The binder covered a patch of a TfoX N-terminal domain-containing protein from Pseudomonadota, where loops rich in phenylalanine, proline and lysine lay beside a few strand residues. Such a surface offers aromatic rings to pack against, with positive charges nearby.

The target sequence was: MAQPYLDNLTALLERTAPDLGEGDVVECRHFFSGAATYVNGRIFMSLTPVGLALKLSETRRDALMAAGGTALRYFPKGPVKTDYVVLPETLTDAVIATLIVESAAYARAQPLPTKKTKTKARSRSGS

The starting design, a 64-residue minibinder with three helices, was: QNSYRERFERRLFRYYVRKFMAGTITRRERRRLRRLIRRLRRRIGRFSRRARRLFQDVADALDL

Modelled complex:
């Protein structure tokens, strides 16, 4: 429990030190039995038993798939998360850092879901 | 006001989430879970911290 995933994901961010820009809020937290990273409340990266996965453009996902990446499925018989790719384990930290920056930017640029907005804390200040 | 409906929906949520995580959820049940998440979203603040976290994790996994 001190689940190695959150510690490992935090350590990954520390050692890759991706340049995520000032003004964005980046945080890691538990996500099911693993961990995930969020930019301004939008999930873009997860580290779980199925691997390190990043939300990326179709072009980048295709390239990573060709290089040994795989489709993301968090649970058996659950949906394939088509916006993500599980990274091949052969990538260097320098490459991973670049992908993290690209992924965060990609996630920030995506439109919100058509019929809803993710609800955050509702009166988080002022109480 | 609290109601039997709210308690039932909380139990149903936990039931479907167990099936989702275990990989035994059917397509019909997944559609019901999606609808249930949408209905519960306005009331999730009344849930425990652990339940709110699970709710958000499932919503993220289902792109809701």
């Amino acid at each position: 429990m001190a689940q190695p995933y959150l510690d490992n994901l935090t350590a990954l961010l520390e050692r890759t030190a991706p340049d995520l820009g000032e003004g964005d809020v980046v945080e890691c937290r538990h996500f099911f039995s693993g961990a995930a990273t969020y930019v301004n409340g939008r999930i873009f990266m997860s580290l779980t038993p199925v691997g390190l996965a990043l939300k990326l453009s179709e072009t980048r996902r295709d390239a990573l798939m060709a290089a040994g990446g795989t489709a993301l499925r968090y649970f058996p018989k659950g949906p394939v998360k088509t916006d993500y790719v599980v990274l091949p384990e052969t990538l260097t930290d320098a490459v991973i850092a670049t992908l993290i920056v690209e992924s965060a930017a990609y996630a920030r640029a995506q439109p919100l879901p058509t019929k809803k907005t993710k609800t955050k804390a509702r009166s988080r200040s002022g109480s | 006001q609290n109601s039997y409906r709210e308690r039932f929906e909380r139990r149903l949520f936990r039931y479907y989430v167990r099936k989702f995580m275990a990989g035994t959820i059917t397509r019909r049940e997944r559609r019901r879970l999606r609808r249930l998440i949408r209905r519960l979203r306005r009331r999730i603040g009344r849930f425990s911290r652990r339940a709110r976290r699970l709710f958000q994790d499932v919503a993220d996994a289902l792109d809701l």

All structures and binding effects described here came from computation, not measurement.

At the start, the binder's first helix laid Phe20 against target Phe75 and Pro79, and Met21 against target Phe32 and Phe75. Its third helix gathered Leu54, Asp57, Val58 and Ala61 around target Phe32, while its Asp63 formed a salt bridge with target Lys81. Each trial mutated the working design, meaning the best binder so far, and was compared with it. Only improvements were carried forward.

Trial 1 changed methionine 21 to phenylalanine and leucine 62 to isoleucine. Met21 had rested on target Phe32 and Phe75, while Leu62 grazed target Pro79 and Lys81. Once these mutations were introduced, predicted binding became weaker. No reliable bound structure emerged. A rigid ring may have fitted less well than flexible methionine, but neither mutation was tested alone.

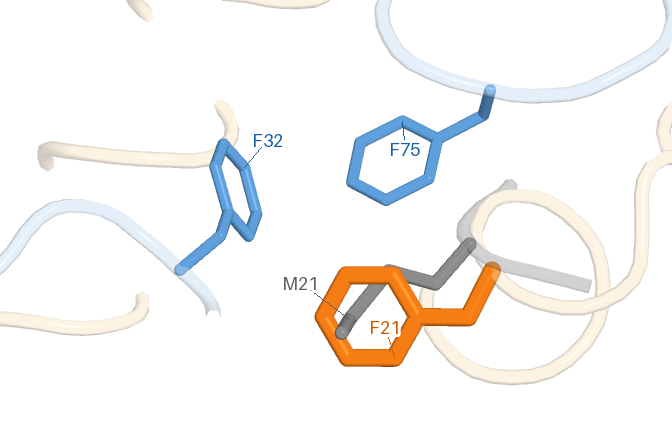
Methionine 21 to phenylalanine is shown beside target Phe32 and Phe75, with the old side chain gray, the new one orange and target residues blue. Only one of the repeated predictions is pictured each time, with dashes for its possible hydrogen bonds; only those that persist from model to model count as bonds in the text.

Trial 2 looked at arginine 41 to serine and leucine 54 to proline. Arg41, in the second helix, had brushed target Lys116 and Arg122, and Leu54 had leaned on target Phe32. The prediction was greatly reduced binding. The binder could not be placed with confidence. Proline plausibly disrupted the third helix, although the serine may also have contributed.

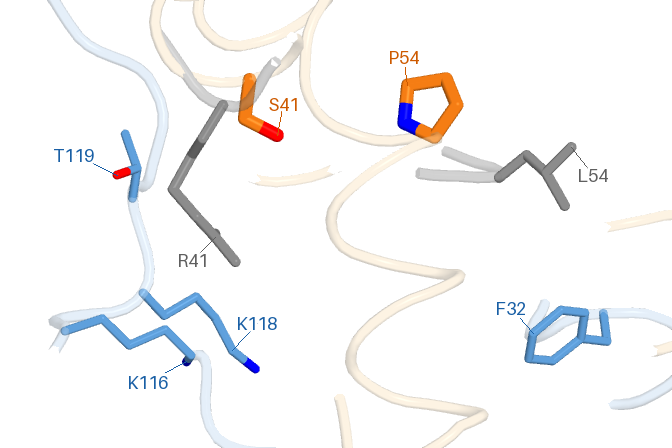
Arginine 41 to serine and leucine 54 to proline are shown with target Phe32, Lys116, Lys118 and Thr119.

Trial 3 paired arginine 32 to isoleucine, in the second helix, with isoleucine 44 to arginine, in the following loop. Neither original residue had steadily touched the target. The computed effect was favorable, and both mutations were kept. The new residues made no steady contact either, but the binder shifted, bringing its Asp60 against target Phe31 and losing hydrogen bonds to target Phe32 and Lys81. These contacts did not readily explain the gain.

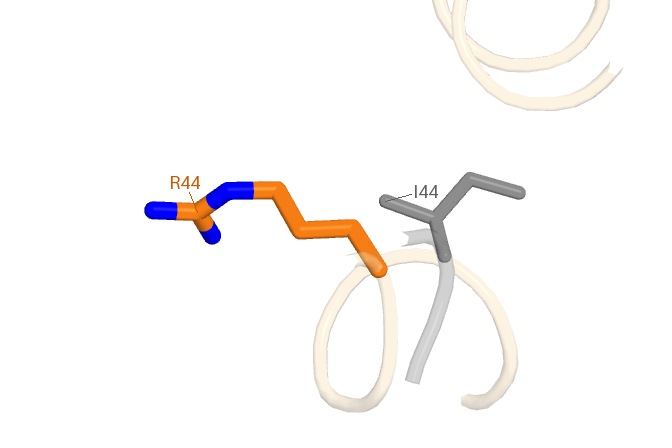
Isoleucine 44 to arginine is shown, with no target residue near enough to draw.

Trial 4 changed glutamate 29 to aspartate, in the second helix, and leucine 64 to valine, at the chain's end. Glu29 had lacked a steady partner, and Leu64 had skimmed target Pro113. With these mutations, modelled binding became tighter, and both joined the working design. Neither new residue held onto the target, so the benefit was probably indirect. The binder shifted, its Ile25 meeting target Lys77, its Leu54 settling on target Phe32, and its Asp57 regaining a hydrogen bond to that residue's backbone.

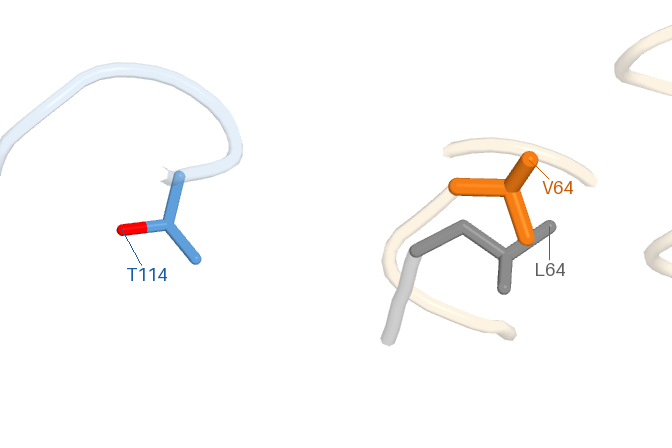
Leucine 64 to valine is shown with target Thr114.

Trial 5 examined phenylalanine 20 to tyrosine. The original ring had lain against target Phe75 and Gly78. The prediction was much reduced binding. Tyr20 met target Phe75 and Pro79, and the binder moved, its Ile25 and Arg30 losing hold of target Lys77 while its Asp60 gained a hydrogen bond to target Tyr38. Tyrosine adds only a hydroxyl, which suggested that this site had little tolerance for extra size or polarity.

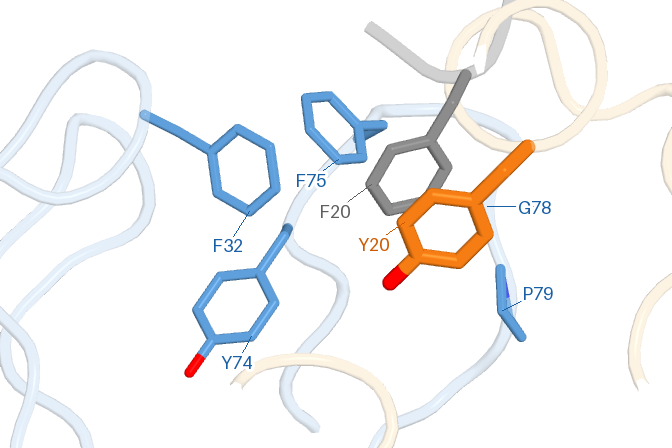
Phenylalanine 20 to tyrosine is shown among target Phe32, Tyr74, Phe75, Gly78 and Pro79.

Trial 6 changed threonine 24 to isoleucine, at a position in the first loop with no lasting target contact. The computed effect was strongly unfavorable. No dependable complex was obtained, so contacts offered no explanation. Perhaps threonine's hydroxyl had helped to shape the loop.

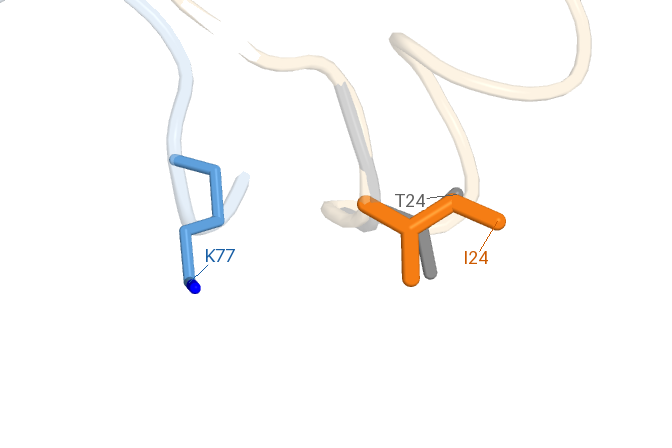
Threonine 24 to isoleucine is shown with target Lys77.

Trial 7 combined phenylalanine 20 to tyrosine with aspartate 57 to glutamine. Phe20 had touched target Phe75 and Gly78, while Asp57 had lain against target Phe31 and Phe32, hydrogen-bonding to the latter's backbone. Once both were introduced, predicted binding became much weaker. The new residues preserved those contacts, but a shift separated binder Ile25 from target Lys77 and binder Leu54 from target Phe32. The cost may therefore have arisen away from the mutated sites.

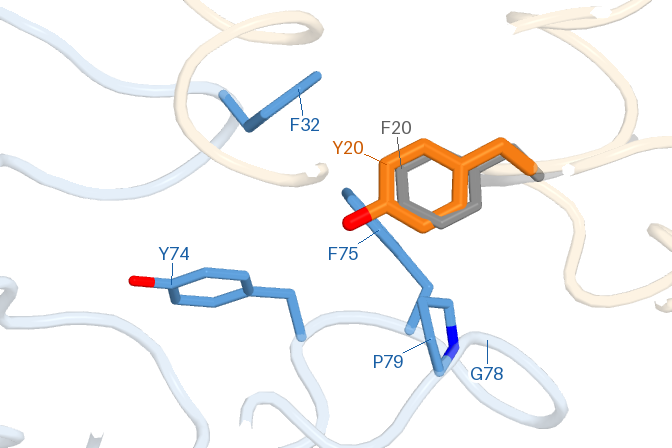
Phenylalanine 20 to tyrosine is shown with target Phe32, Tyr74, Phe75, Gly78 and Pro79.

Trial 8 looked at phenylalanine 20 to leucine and arginine 30 to aspartate. Both original residues had touched target Gly78, with Phe20 also on target Phe75 and Arg30 hydrogen-bonded to the backbone of target Lys77. Binding was predicted to fall sharply. Leu20 reached target Phe75 and Pro79, but Asp30 found no steady partner. Short, acidic aspartate cannot donate arginine's hydrogen bond, and leucine lacks a ring, so either could have been responsible.

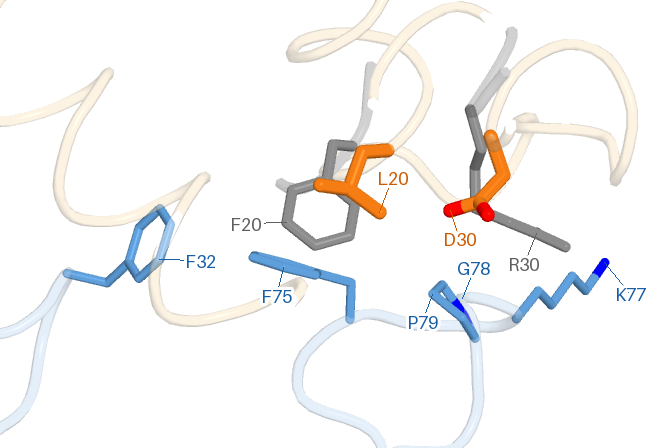
Phenylalanine 20 to leucine and arginine 30 to aspartate are shown with target Phe32, Phe75, Lys77, Gly78 and Pro79.

Trial 9 paired phenylalanine 20 to glutamate with glycine 23 to glutamine. Phe20 had rested on target Phe75 and Gly78, and Gly23, in the first loop, had grazed target Pro76 and Lys77. The modelled effect was strongly unfavorable, and the binder's placement was uncertain. Burying a charge was probably costly, and losing glycine may have strained the loop.

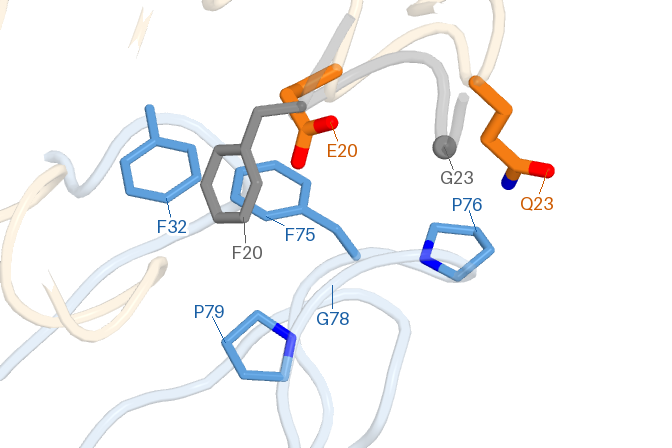
Phenylalanine 20 to glutamate and glycine 23 to glutamine are shown with target Phe32, Phe75, Pro76, Gly78 and Pro79.

Trial 10 changed valine 58 to threonine in the third helix, where valine had pressed against target Phe32. With this mutation, predicted binding became tighter, and it entered the working design. Thr58 only brushed that ring, so contacts did not explain the gain. A similarly shaped but more polar side chain may have suited a partly exposed position.

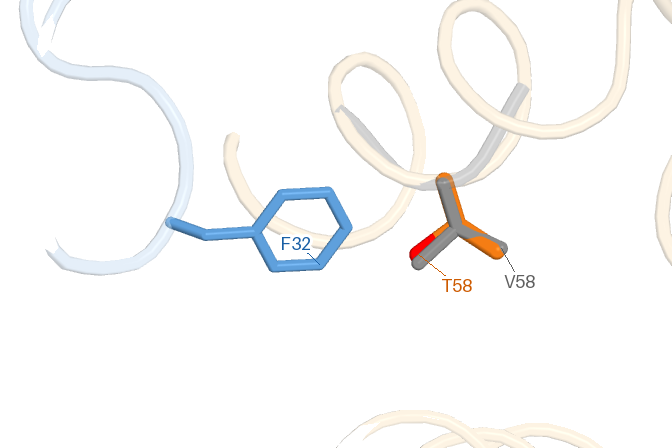
Valine 58 to threonine is shown beside target Phe32.

Trial 11 examined arginine 41 to valine. In the working design, Arg41 had no steady target contact. The prediction was greatly reduced binding, with no trustworthy bound structure. Valine, like the serine tried earlier, favors helices less than arginine and removes a charge, so the binder's own fold may have suffered.

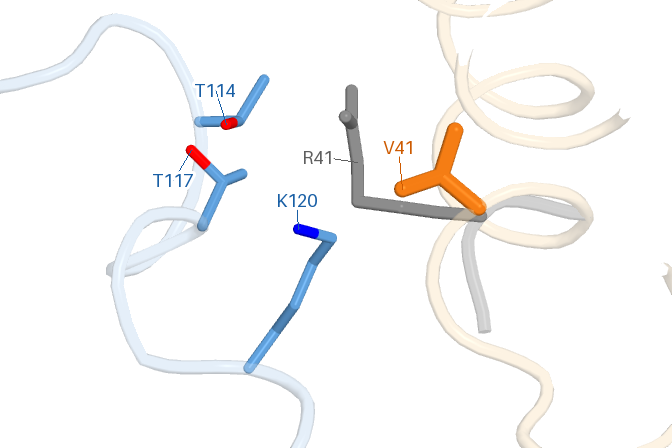
Arginine 41 to valine is shown with target Thr114, Thr117 and Lys120.

Trial 12 combined two loop mutations, isoleucine 25 to tyrosine and arginine 44 to aspartate. Ile25 had leaned on target Lys77, while Arg44 had no regular partner. The computed effect was unfavorable. Tyr25 lay against target Gly78 instead, and Asp44 remained unengaged. Either the lost lysine contact or the charge reversal could have mattered.

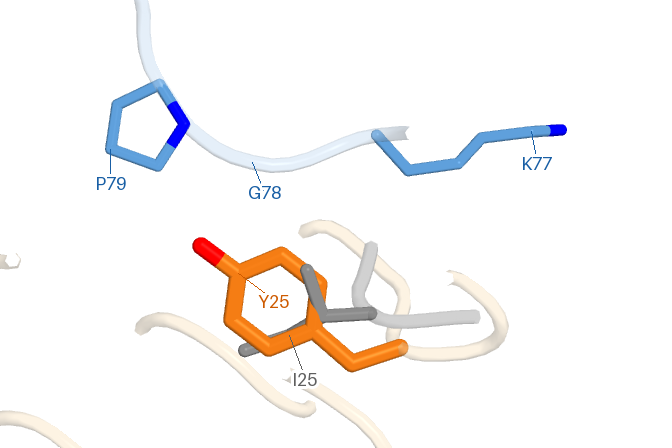
Isoleucine 25 to tyrosine is shown with target Lys77, Gly78 and Pro79.

Trial 13 changed leucine 62 to glutamine and aspartate 63 to isoleucine. Leu62 had rested on target Pro79, and Asp63 had formed the salt bridge with target Lys81. Once these were introduced, the binder was expected to hold far more weakly. Its position could not be established. The pair put a polar group at a nonpolar contact and removed a complementary charge, both plausible costs.

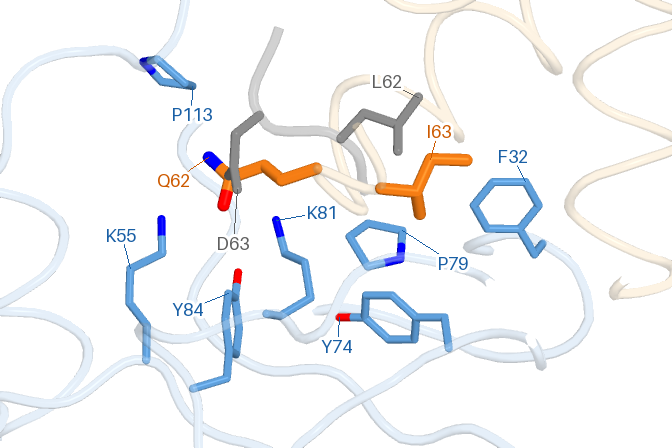
Leucine 62 to glutamine and aspartate 63 to isoleucine are shown with target residues including Tyr74, Pro79 and Lys81.

Trial 14 looked at aspartate 57 to glutamine alone. Asp57 had touched target Phe31 and Phe32 and hydrogen-bonded to the latter's backbone. The prediction was reduced binding. Gln57 kept those contacts and added a hydrogen bond to the backbone of target His30, while binder Asp60 gained one to target Tyr38. The contacts left the loss unexplained, a reminder that extra hydrogen bonds need not help.

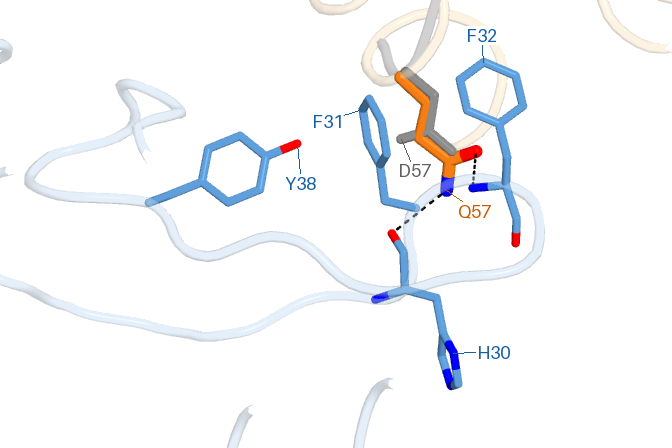
Aspartate 57 to glutamine is shown with target His30, Phe31, Phe32 and Tyr38.

Trial 15 paired isoleucine 25 to aspartate with valine 64 to phenylalanine. Ile25 had lain against target Lys77, and Val64 had no lasting contact. The modelled effect was strongly unfavorable. Asp25 made a backbone hydrogen bond to target Lys77 and Phe64 grazed target Lys116, but the binder shifted and lost packing at target Phe32, Gly78 and Pro79. New polar contacts apparently could not compensate.

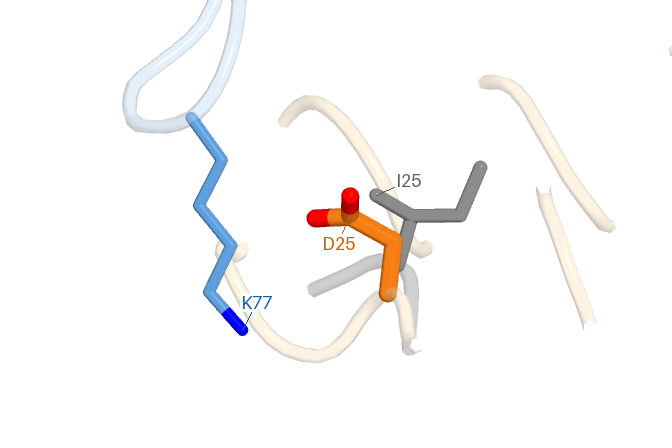
Isoleucine 25 to aspartate is shown beside target Lys77.

Trial 16 changed phenylalanine 20 to tyrosine and glutamine 56 to aspartate. Phe20 had touched target Phe75 and Gly78, while Gln56, in the third helix, had no steady partner. With both mutations, predicted binding became much weaker, and no reliable complex emerged. Given trial 5, the tyrosine could have sufficed, leaving the aspartate's effect unknown.

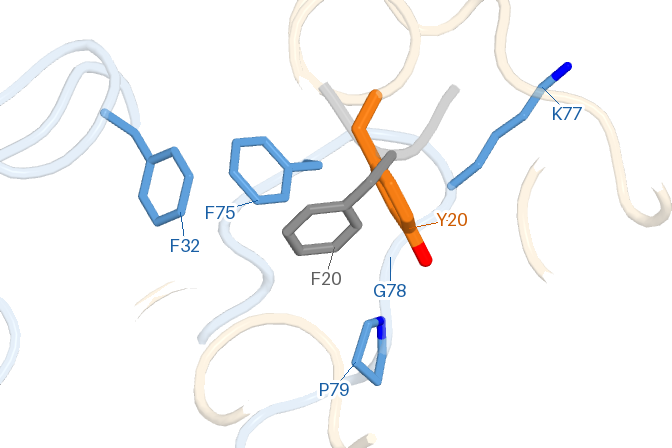
Phenylalanine 20 to tyrosine is shown with target Phe32, Phe75, Lys77, Gly78 and Pro79.

The best design was the one from trial 10, predicted to bind far better than the start and with a confidently modelled interface. It carried glutamate 29 to aspartate, arginine 32 to isoleucine, isoleucine 44 to arginine, valine 58 to threonine and leucine 64 to valine.

Its sequence was: QNSYRERFERRLFRYYVRKFMAGTITRRDRRILRRLIRRLRRRRGRFSRRARRLFQDTADALDV

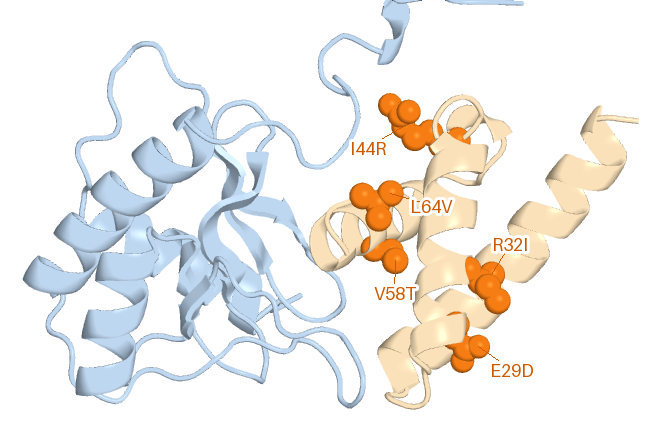
The whole final complex is shown with the target pale blue, the binder pale orange and side chains that differ from the start as orange spheres.

Overall, the predictions favored nonpolar side chains against the target's loops: binder Phe20 on target Phe75 and Gly78, Met21 on target Phe32 and Phe75, Leu54 and small Ala61 on target Phe32, Ile25 on target Lys77, and Leu62 on target Pro79. Charged binder residues completed the interface, with Asp57 bonding to the backbone of target Phe32, Asp60 resting on target Ile43, Asp63 pairing with target Lys81, and Arg30 reaching target Pro79. Several of these were mutated only in pairs or not at all, so their individual importance remained uncertain.

The predicted gains came from threonine at binder position 58 and from paired mutations outside the main contacts. The clearest things to avoid, each unfavorable on its own in the predictions, were tyrosine at binder position 20, isoleucine at 24, valine at 41 and glutamine at 57. Every variant lacking binder Phe20 was predicted to bind far worse, so the favored design kept that plain aromatic ring and varied the periphery.